# Designing a nanobody against a lysine- and arginine-rich helical protein

The target is a DUF4890 domain-containing protein from Bacteroidota; DUF marks a domain of unknown function. The binder is a nanobody, a single antibody domain that usually grips its target through three loops, CDR1, CDR2 and CDR3. Both chains are numbered sequentially from their first residue. Every structure and binding effect described here is computed, and only experiments could confirm it.

Target sequence: MKKLIILGAFILTAGLVSAQTQTKKVNQRQKNQTERITKGVKSGELTKKETKNLARQQRDIRRTKRAAKSDGKVTKKERAVIHSKQNAASRNIKRKKNNDRSRN

Starting nanobody: QVKLEESGGGLVQAGGSLRLSCAASERPDDFYGMAWFRQAPGAEREFVAVILWSDGDTYYADSVKGRFTISRDNAKVTVYLQMNNLKREDTAVYFCAVLPGFYPYDDLEEYDYWGQGTQVTVSS

Structure prediction before any mutation:
Amino acid sequence: MKKLIILGAFILTAGLVSAQTQTKKVNQRQKNQTERITKGVKSGELTKKETKNLARQQRDIRRTKRAAKSDGKVTKKERAVIHSKQNAASRNIKRKKNNDRSRN
Amino acid sequence: QVKLEESGGGLVQAGGSLRLSCAASERPDDFYGMAWFRQAPGAEREFVAVILWSDGDTYYADSVKGRFTISRDNAKVTVYLQMNNLKREDTAVYFCAVLPGFYPYDDLEEYDYWGQGTQVTVSS
């Protein structure tokens, strides 16, 4: 088979499978970030105010994902936007668990 | 897309009991459990109880601890609220909602999917 035909077939097949499973990595990152926030709340590393701040970011991520999924297809560009928001949230979780904890 | 349908509200005398039910039409993508909120006349909607779907852990508002019990049906996306020893202060519209992430479970701004509510009226 020609290399181009193989790549084209794989792209189309991967695109269809990716469309049906397009948020798998996003979903795993949401689960992981939820666990990080949960641990920070239970350990006392996160204050109530910090938890609300982090929750607002997670809410934005959930709603962005929902909007992207609304037509049954999630584009590569839409996933990149969600991952960018998840990157910012990941940095914020780390910062608040390490730097914003009240000792009093 | 997901629709929540509450039932079981009504008029009851103080000291009485009611059991509320809420069924979801499907399990949404972001689903960690289900919760009950309530709204008394002239008040803001407030947290009542939540149950986590994975392990059945429950959390309650202080005002209802020991009187209300939240439970679930593992085979369905259905949550229940058993309300015992009802007081006049429990009079409200009770709303079911889907918990999309574990924390904060008591903040109504985190919830995207709500039922239409069922009225509970406690007569003195």

The site lies on target helices. Much of it is positively charged, with Lys65, Lys69, Arg59, Arg62, Arg63 and Arg66, while Thr34, Thr38 and Val41 offer a less charged patch. In the starting model, CDR1 residues Asp29 and Asp30 and CDR3 residues Glu109, Glu110 and Asp112 form salt bridges with the basic residues. Phe102 and Tyr103, also in CDR3, cover the less charged patch. Each step below changes the working design, the best one so far.

Step 1. The mutations are Asp29Tyr/Asp30Arg, both in CDR1, and the pair ranks far lower than the starting design, which stays in place. Asp29 had salt bridges with target Lys65 and Lys69; Asp30 had one with Lys65, plus a hydrogen bond to Gln30 and packing on Arg62. The variant's pose is too uncertain to read new contacts. A likely reason is charge: two acids are lost and a positive arginine faces a positive surface.

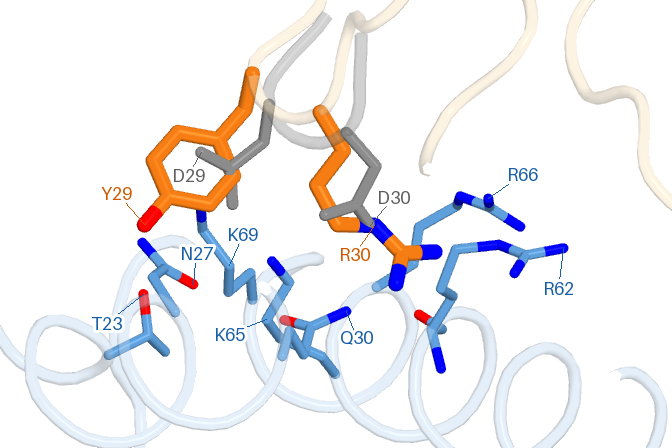
Asp29Tyr/Asp30Arg laid onto the earlier pose, near target Gln30, Arg62, Lys65 and Lys69, with old side chains gray, new ones orange and target residues blue. Here and below, any dashes link polar atoms that lie close in one sampled model; a bond that most other predictions lack is treated as absent in the text.

Step 2. Pro100Tyr/Tyr103Val changes two CDR3 positions and comes out behind in the prediction, so the working design is unchanged. Pro100 had packed on target Arg62, and Tyr103 on Thr38 and Val41. The new pose can't be trusted in detail, but valine's smaller side chain may cover less of that patch. The two changes can't be separated.

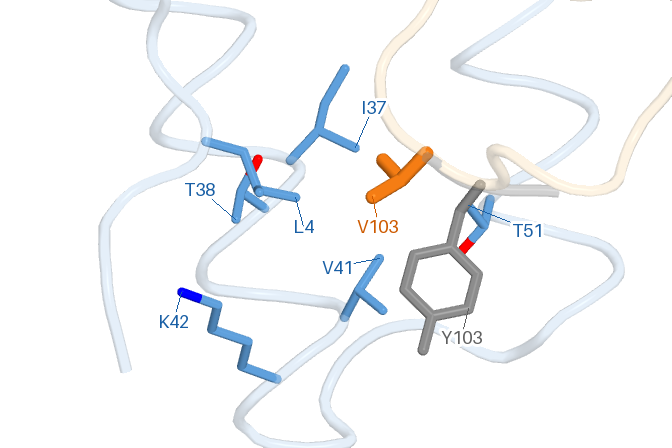
Tyr103Val in CDR3, with target Ile37, Thr38, Val41 and Thr51.

Step 3. Glu110Asp, in CDR3, shortens an acidic side chain, and the calculation sees almost no difference; Glu110 is kept. The glutamate packs on target Arg59 and has salt bridges with Arg59 and Arg62. Aspartate keeps only the Arg59 salt bridge, while the backbone hydrogen bond to Arg62 survives. Retaining the negative charge may be enough here.

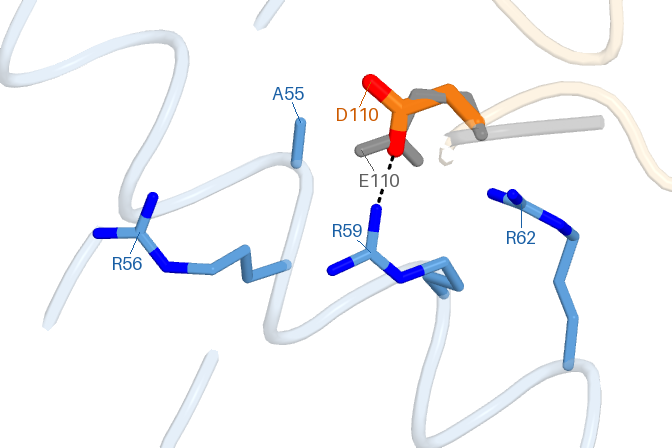
Glu110Asp in CDR3, with target Arg59 and Arg62.

Step 4. Asp30Gly/Glu109Asp pairs a CDR1 mutation with one in CDR3 and ranks level with the working design, which is not replaced. Gly30 has no steady contact, losing Asp30's links to target Gln30, Arg62 and Lys65. Asp109 gives up the salt bridge with Arg59 but gains a backbone hydrogen bond to Arg63. Phe102 now also packs on Val41, and Tyr103 on Lys48, which may offset the losses.

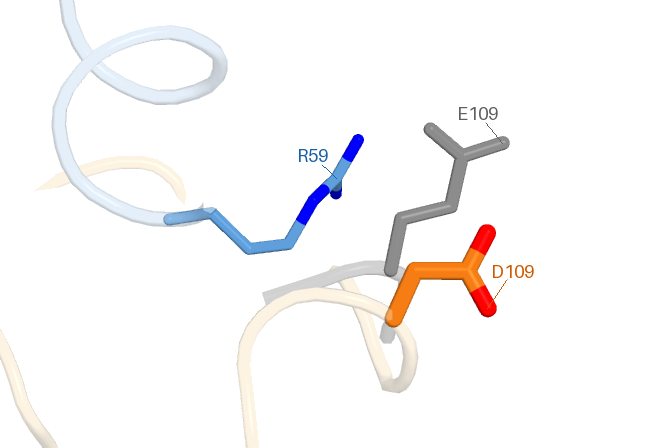
Glu109Asp in CDR3, with target Arg59.

Step 5. Asp30Glu/Phe102Leu is favored by the calculation and becomes the working design. In CDR1, Glu30 keeps Asp30's contacts with target Gln30, Arg62 and Lys65 and adds a salt bridge with Arg66, plausibly because its side chain is longer. In CDR3, Leu102 still packs on Thr38 and now reaches Thr34 as well. Either change could be responsible for the gain.

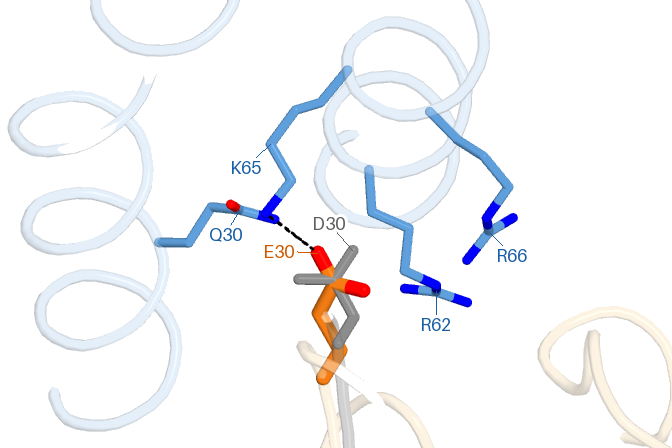
Asp30Glu in CDR1, with target Gln30, Arg62, Lys65 and Arg66.

Step 6. Glu30Val/Met34Val, both in CDR1, is strongly disfavored by the calculation, and the working design stands. Val30 merely packs on target Gln30, so the hydrogen bond there, the packing on Arg62 and the salt bridges with Lys65 and Arg66 all go. An uncharged side chain cannot replace those salt bridges. Residue 34 has no steady target contact before or after, so its share is unclear.

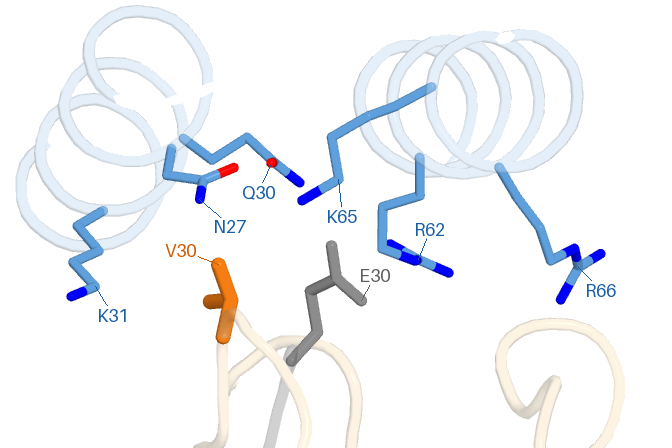
Glu30Val in CDR1, with target Gln30, Arg62, Lys65 and Arg66.

Step 7. Glu109Leu replaces an acid in CDR3 with a greasy side chain and makes little difference to the predicted ranking; Glu109 remains. The salt bridge with target Arg59 disappears, but the backbone hydrogen bond to Arg63 persists. The side chain's charge therefore seems to matter little at this position.

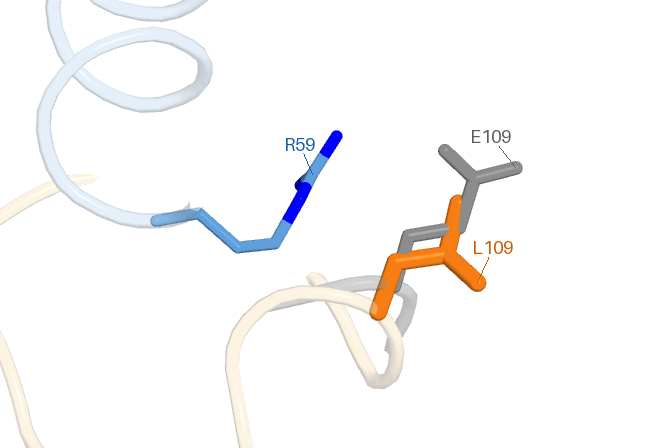
Glu109Leu in CDR3, with target Arg59.

Step 8. Glu30Gly, tested alone in CDR1, is far inferior by the score and is not adopted. Glycine has no side chain to replace the glutamate's contacts with target Gln30, Arg62, Lys65 and Arg66. Two neighboring contacts also vanish: Asp29's salt bridge with Lys69 and Leu102's packing on Thr34. Here the predicted loss can be assigned to position 30 alone.

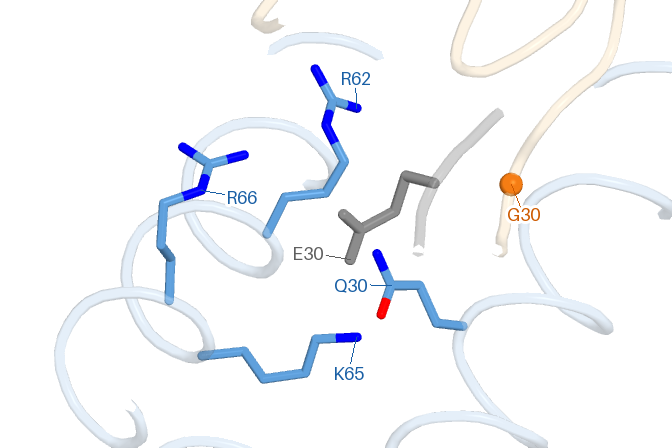
Glu30Gly in CDR1, with target Gln30, Arg62, Lys65 and Arg66.

Step 9. Glu30Thr/Asp112Glu, in CDR1 and CDR3, is expected to hurt badly, so neither mutation is carried forward. Thr30 has only marginal contact with target Gln30 and Arg62, and it lacks the charge for salt bridges. Glu112 keeps the acid but bonds only with Arg66, where Asp112 also engaged Arg62 and Arg63. Glu109's backbone hydrogen bond to Arg63 is lost too.

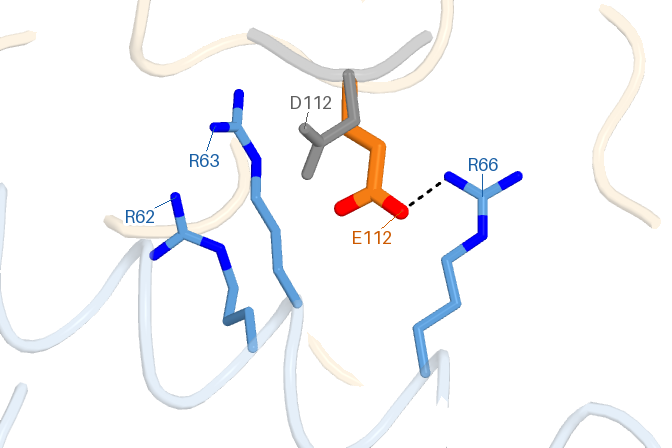
Asp112Glu in CDR3, with target Arg62, Arg63 and Arg66.

Step 10. Glu109Phe puts an aromatic ring in CDR3 and scores about even with the working design, which keeps Glu109. Phe109 loses the salt bridge with target Arg59, yet its backbone hydrogen-bonds to both Arg59 and Arg63. As with leucine, those backbone contacts may compensate for the missing charge.

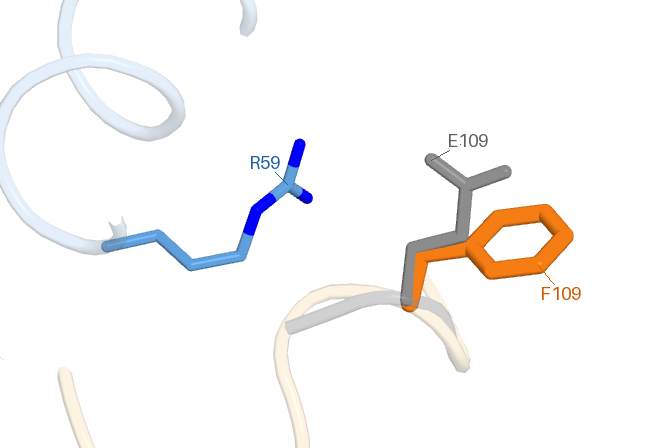
Glu109Phe in CDR3, with target Arg59.

Step 11. Pro100Thr/Glu109Leu, both in CDR3, ranks higher and becomes the working design. Thr100 keeps the packing on target Arg62 and adds a hydrogen bond to it, which proline's side chain could not make. Leu109 packs on Arg59, and its backbone bonds to Arg62 instead of Arg63. Glu110 loses its packing and backbone bond, while Tyr32 gains a hydrogen bond to Thr34. Since Glu109Leu alone was neutral, the gain points to Thr100 or to the pairing.

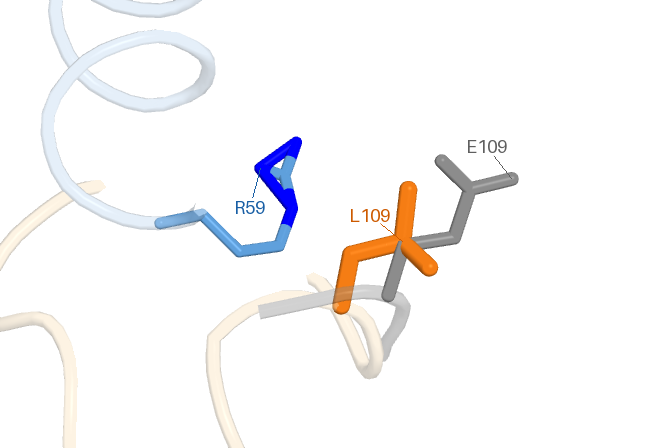
Glu109Leu in CDR3, from the variant that also carries Pro100Thr, with target Arg59.

Step 12. Leu109Asp/Asp112Trp, again in CDR3, falls far behind in the prediction and is dropped. Leu109 had packed on target Arg59; Asp112 had salt bridges with Arg62, Arg63 and Arg66. No dependable pose shows what replaces them. Tryptophan cannot supply the lost negative charge, a plausible reason for the drop, though the two mutations are not tested apart.

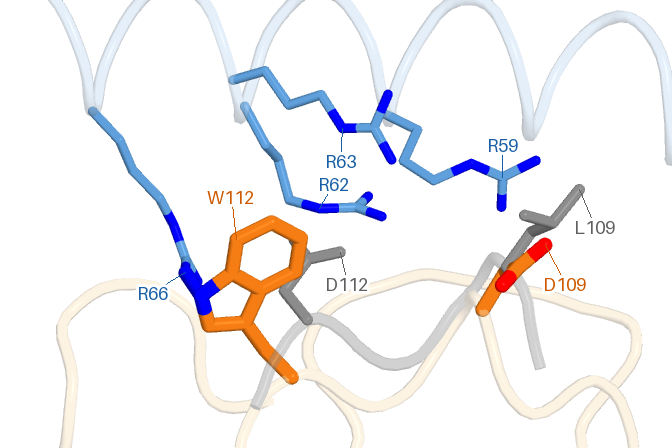
Leu109Asp/Asp112Trp in CDR3, with target Arg59, Arg62, Arg63 and Arg66.

Step 13. Tyr103Gly/Asp112Tyr, two more CDR3 mutations, is heavily disfavored by the calculation, leaving the working design as it was. Tyr103 had packed on target Thr38 and Val41, and Asp112 had bridged the three arginines. The variant's pose is unreliable, but the pair removes both a large aromatic side chain and an acid, so either loss could contribute.

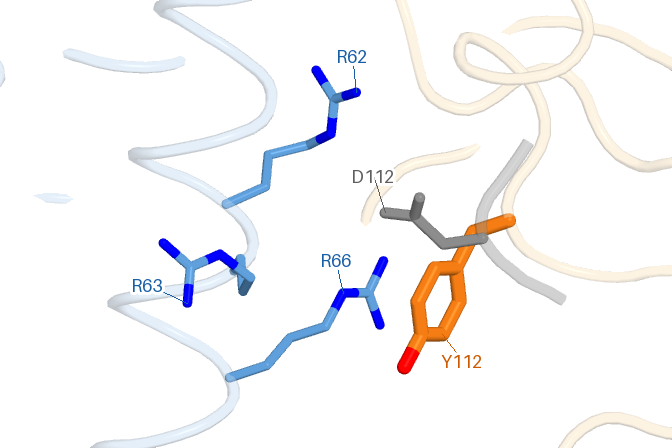
Asp112Tyr in CDR3, with target Arg62, Arg63 and Arg66.

Step 14. Glu30Asp/Leu102Asn, in CDR1 and CDR3, ranks far lower, and the working design holds. Asp30 keeps everything but the salt bridge with target Arg66. Asn102 even adds a hydrogen bond to Thr34, and Tyr103 gains packing on Thr51. Against that, Asp29 loses its salt bridge with Lys65, Tyr32 its hydrogen bond to Thr34, and Thr100 its packing on Arg62. These mixed changes don't fully explain so large a drop.

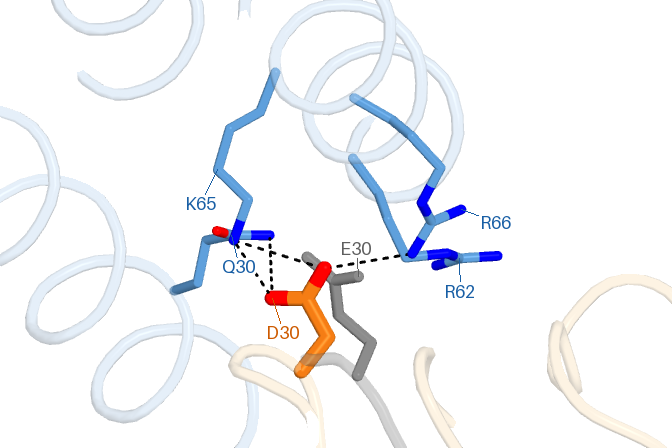
Glu30Asp in CDR1, from the variant with Leu102Asn, with target Gln30, Arg62, Lys65 and Arg66.

Step 15. Glu30Asp/Tyr103Phe is also far inferior by the score and is set aside. Asp30 holds on to target Arg62 and Lys65 but loses Gln30 and Arg66. Phe103 packs on Thr38 and Val41 just as Tyr103 did, and Tyr32's hydrogen bond to Thr34 goes. The shorter acid may be part of the problem, but the pairing leaves this open.

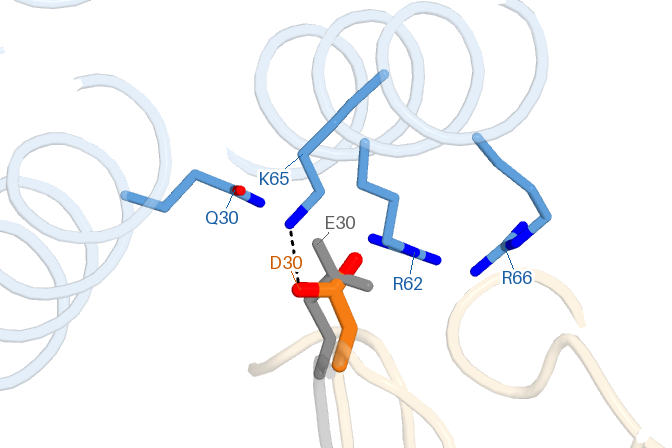
Glu30Asp in CDR1, from the variant with Tyr103Phe, with target Gln30, Arg62, Lys65 and Arg66.

Step 16. Glu30Trp/Glu110Trp swaps two acids for large aromatics and is expected to hurt severely, so both glutamates stay. The binding pose shifts. Trp30 packs on target Asn27, Gln30 and Lys31, and Trp110 on Ala55, Gln58 and Arg62. This new packing comes without the salt bridges of the two glutamates, and Asp112 loses its own with Arg63. The lost charge is a reasonable explanation.

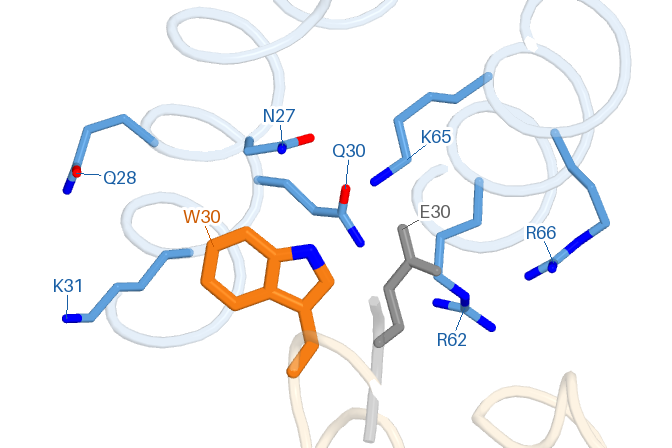
Glu30Trp in CDR1, with target Asn27, Gln30, Lys31, Arg62 and Lys65.

Step 17. Leu52Trp, in CDR2, comes out behind in the prediction, and Leu52 is retained. Neither side chain has a steady contact with the target, so the interface doesn't explain the result.

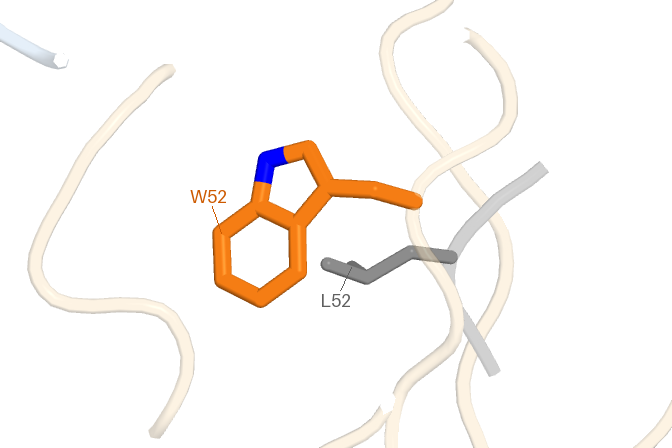
Leu52Trp in CDR2, with no target residue close enough to be drawn.

Step 18. Leu102Pro, a single CDR3 mutation, comes out ahead in the prediction and enters the working design. Leu102 packed only on target Thr34; Pro102 packs on Thr34, Ile37, Ala55 and Gln58. Tyr103 trades Thr38 for Thr51, while Tyr32's hydrogen bond to Thr34 and Asp112's salt bridge with Arg63 are lost. The broader nonpolar packing probably outweighs those losses.

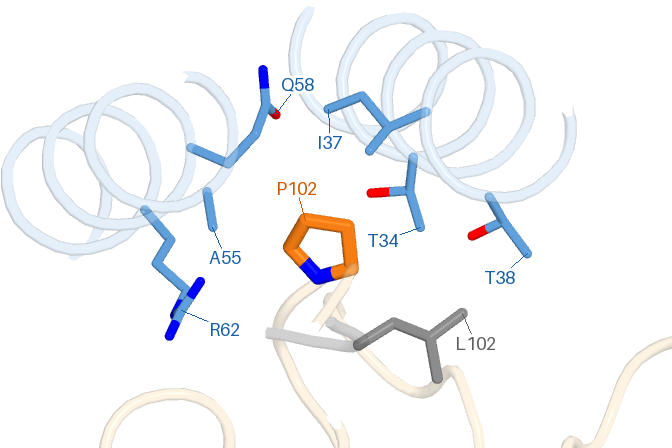
Leu102Pro in CDR3, with target Thr34, Ile37, Ala55 and Gln58.

Step 19. Glu30His/Tyr32Asn changes two CDR1 positions and is neither helped nor hurt by the calculation, so the working design is kept. His30 only packs on target Gln30, losing the links to Arg62, Lys65 and Arg66. Asn32 still packs on Thr34, but Pro102 no longer does. The contacts alone would suggest a loss, so they don't account for this even result.

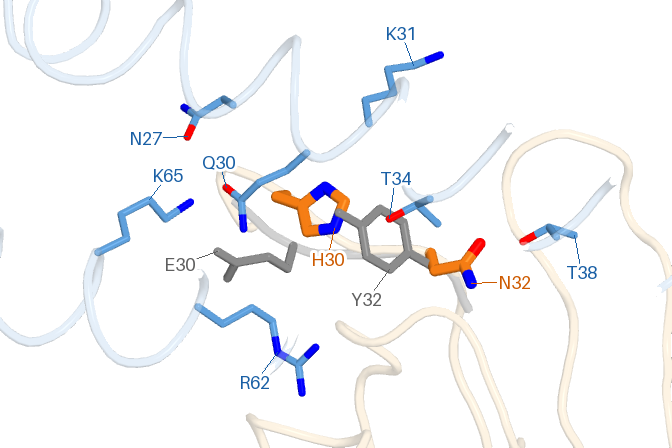
Glu30His/Tyr32Asn in CDR1, with target Gln30, Thr34, Arg62 and Lys65.

The best design overall is therefore the one from step 18, carrying Asp30Glu, Pro100Thr, Phe102Leu then Leu102Pro, and Glu109Leu. It is predicted to be far better than the start, with a confidently modelled interface.

Final nanobody: QVKLEESGGGLVQAGGSLRLSCAASERPDEFYGMAWFRQAPGAEREFVAVILWSDGDTYYADSVKGRFTISRDNAKVTVYLQMNNLKREDTAVYFCAVLTGPYPYDDLLEYDYWGQGTQVTVSS

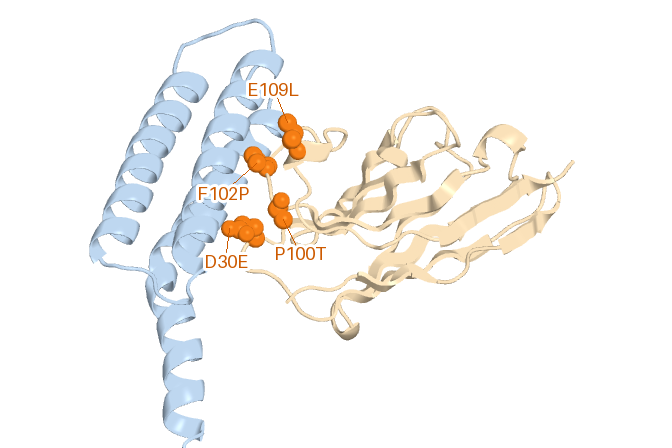
The whole final complex, target pale blue and binder pale orange, with side chains that differ from the start as orange spheres.

What does this target want from a binder? The predictions favor acids placed against its basic helices. At position 30, glutamate is the best choice seen, reaching Gln30, Arg62, Lys65 and Arg66. Replacing it with glycine alone costs a great deal, though histidine alongside Asn32 breaks even in the final background. Asp112 also looks worth keeping: every variant that changes it falls far behind, always with a second mutation present. Asp29 likewise supplies salt bridges, but its replacement is tested only alongside Asp30Arg. Position 110 accepts either acid.

Between the charges, the surface favors compact packing. Proline at 102 beats leucine, covering Thr34, Ile37, Ala55 and Gln58. Tyr103 packs nearby, and all its replacements rank lower, though never tested alone. Threonine at 100 suits Arg62, with its benefit tied to Leu109. Position 109 is forgiving: leucine and phenylalanine each match glutamate when tested alone.

The predictions advise against giving up the acids at 30 and 112 for neutral side chains, even large ones that make new contacts, and probably against adding positive charge at 30. Leu52 is better left alone, even though it doesn't touch the target.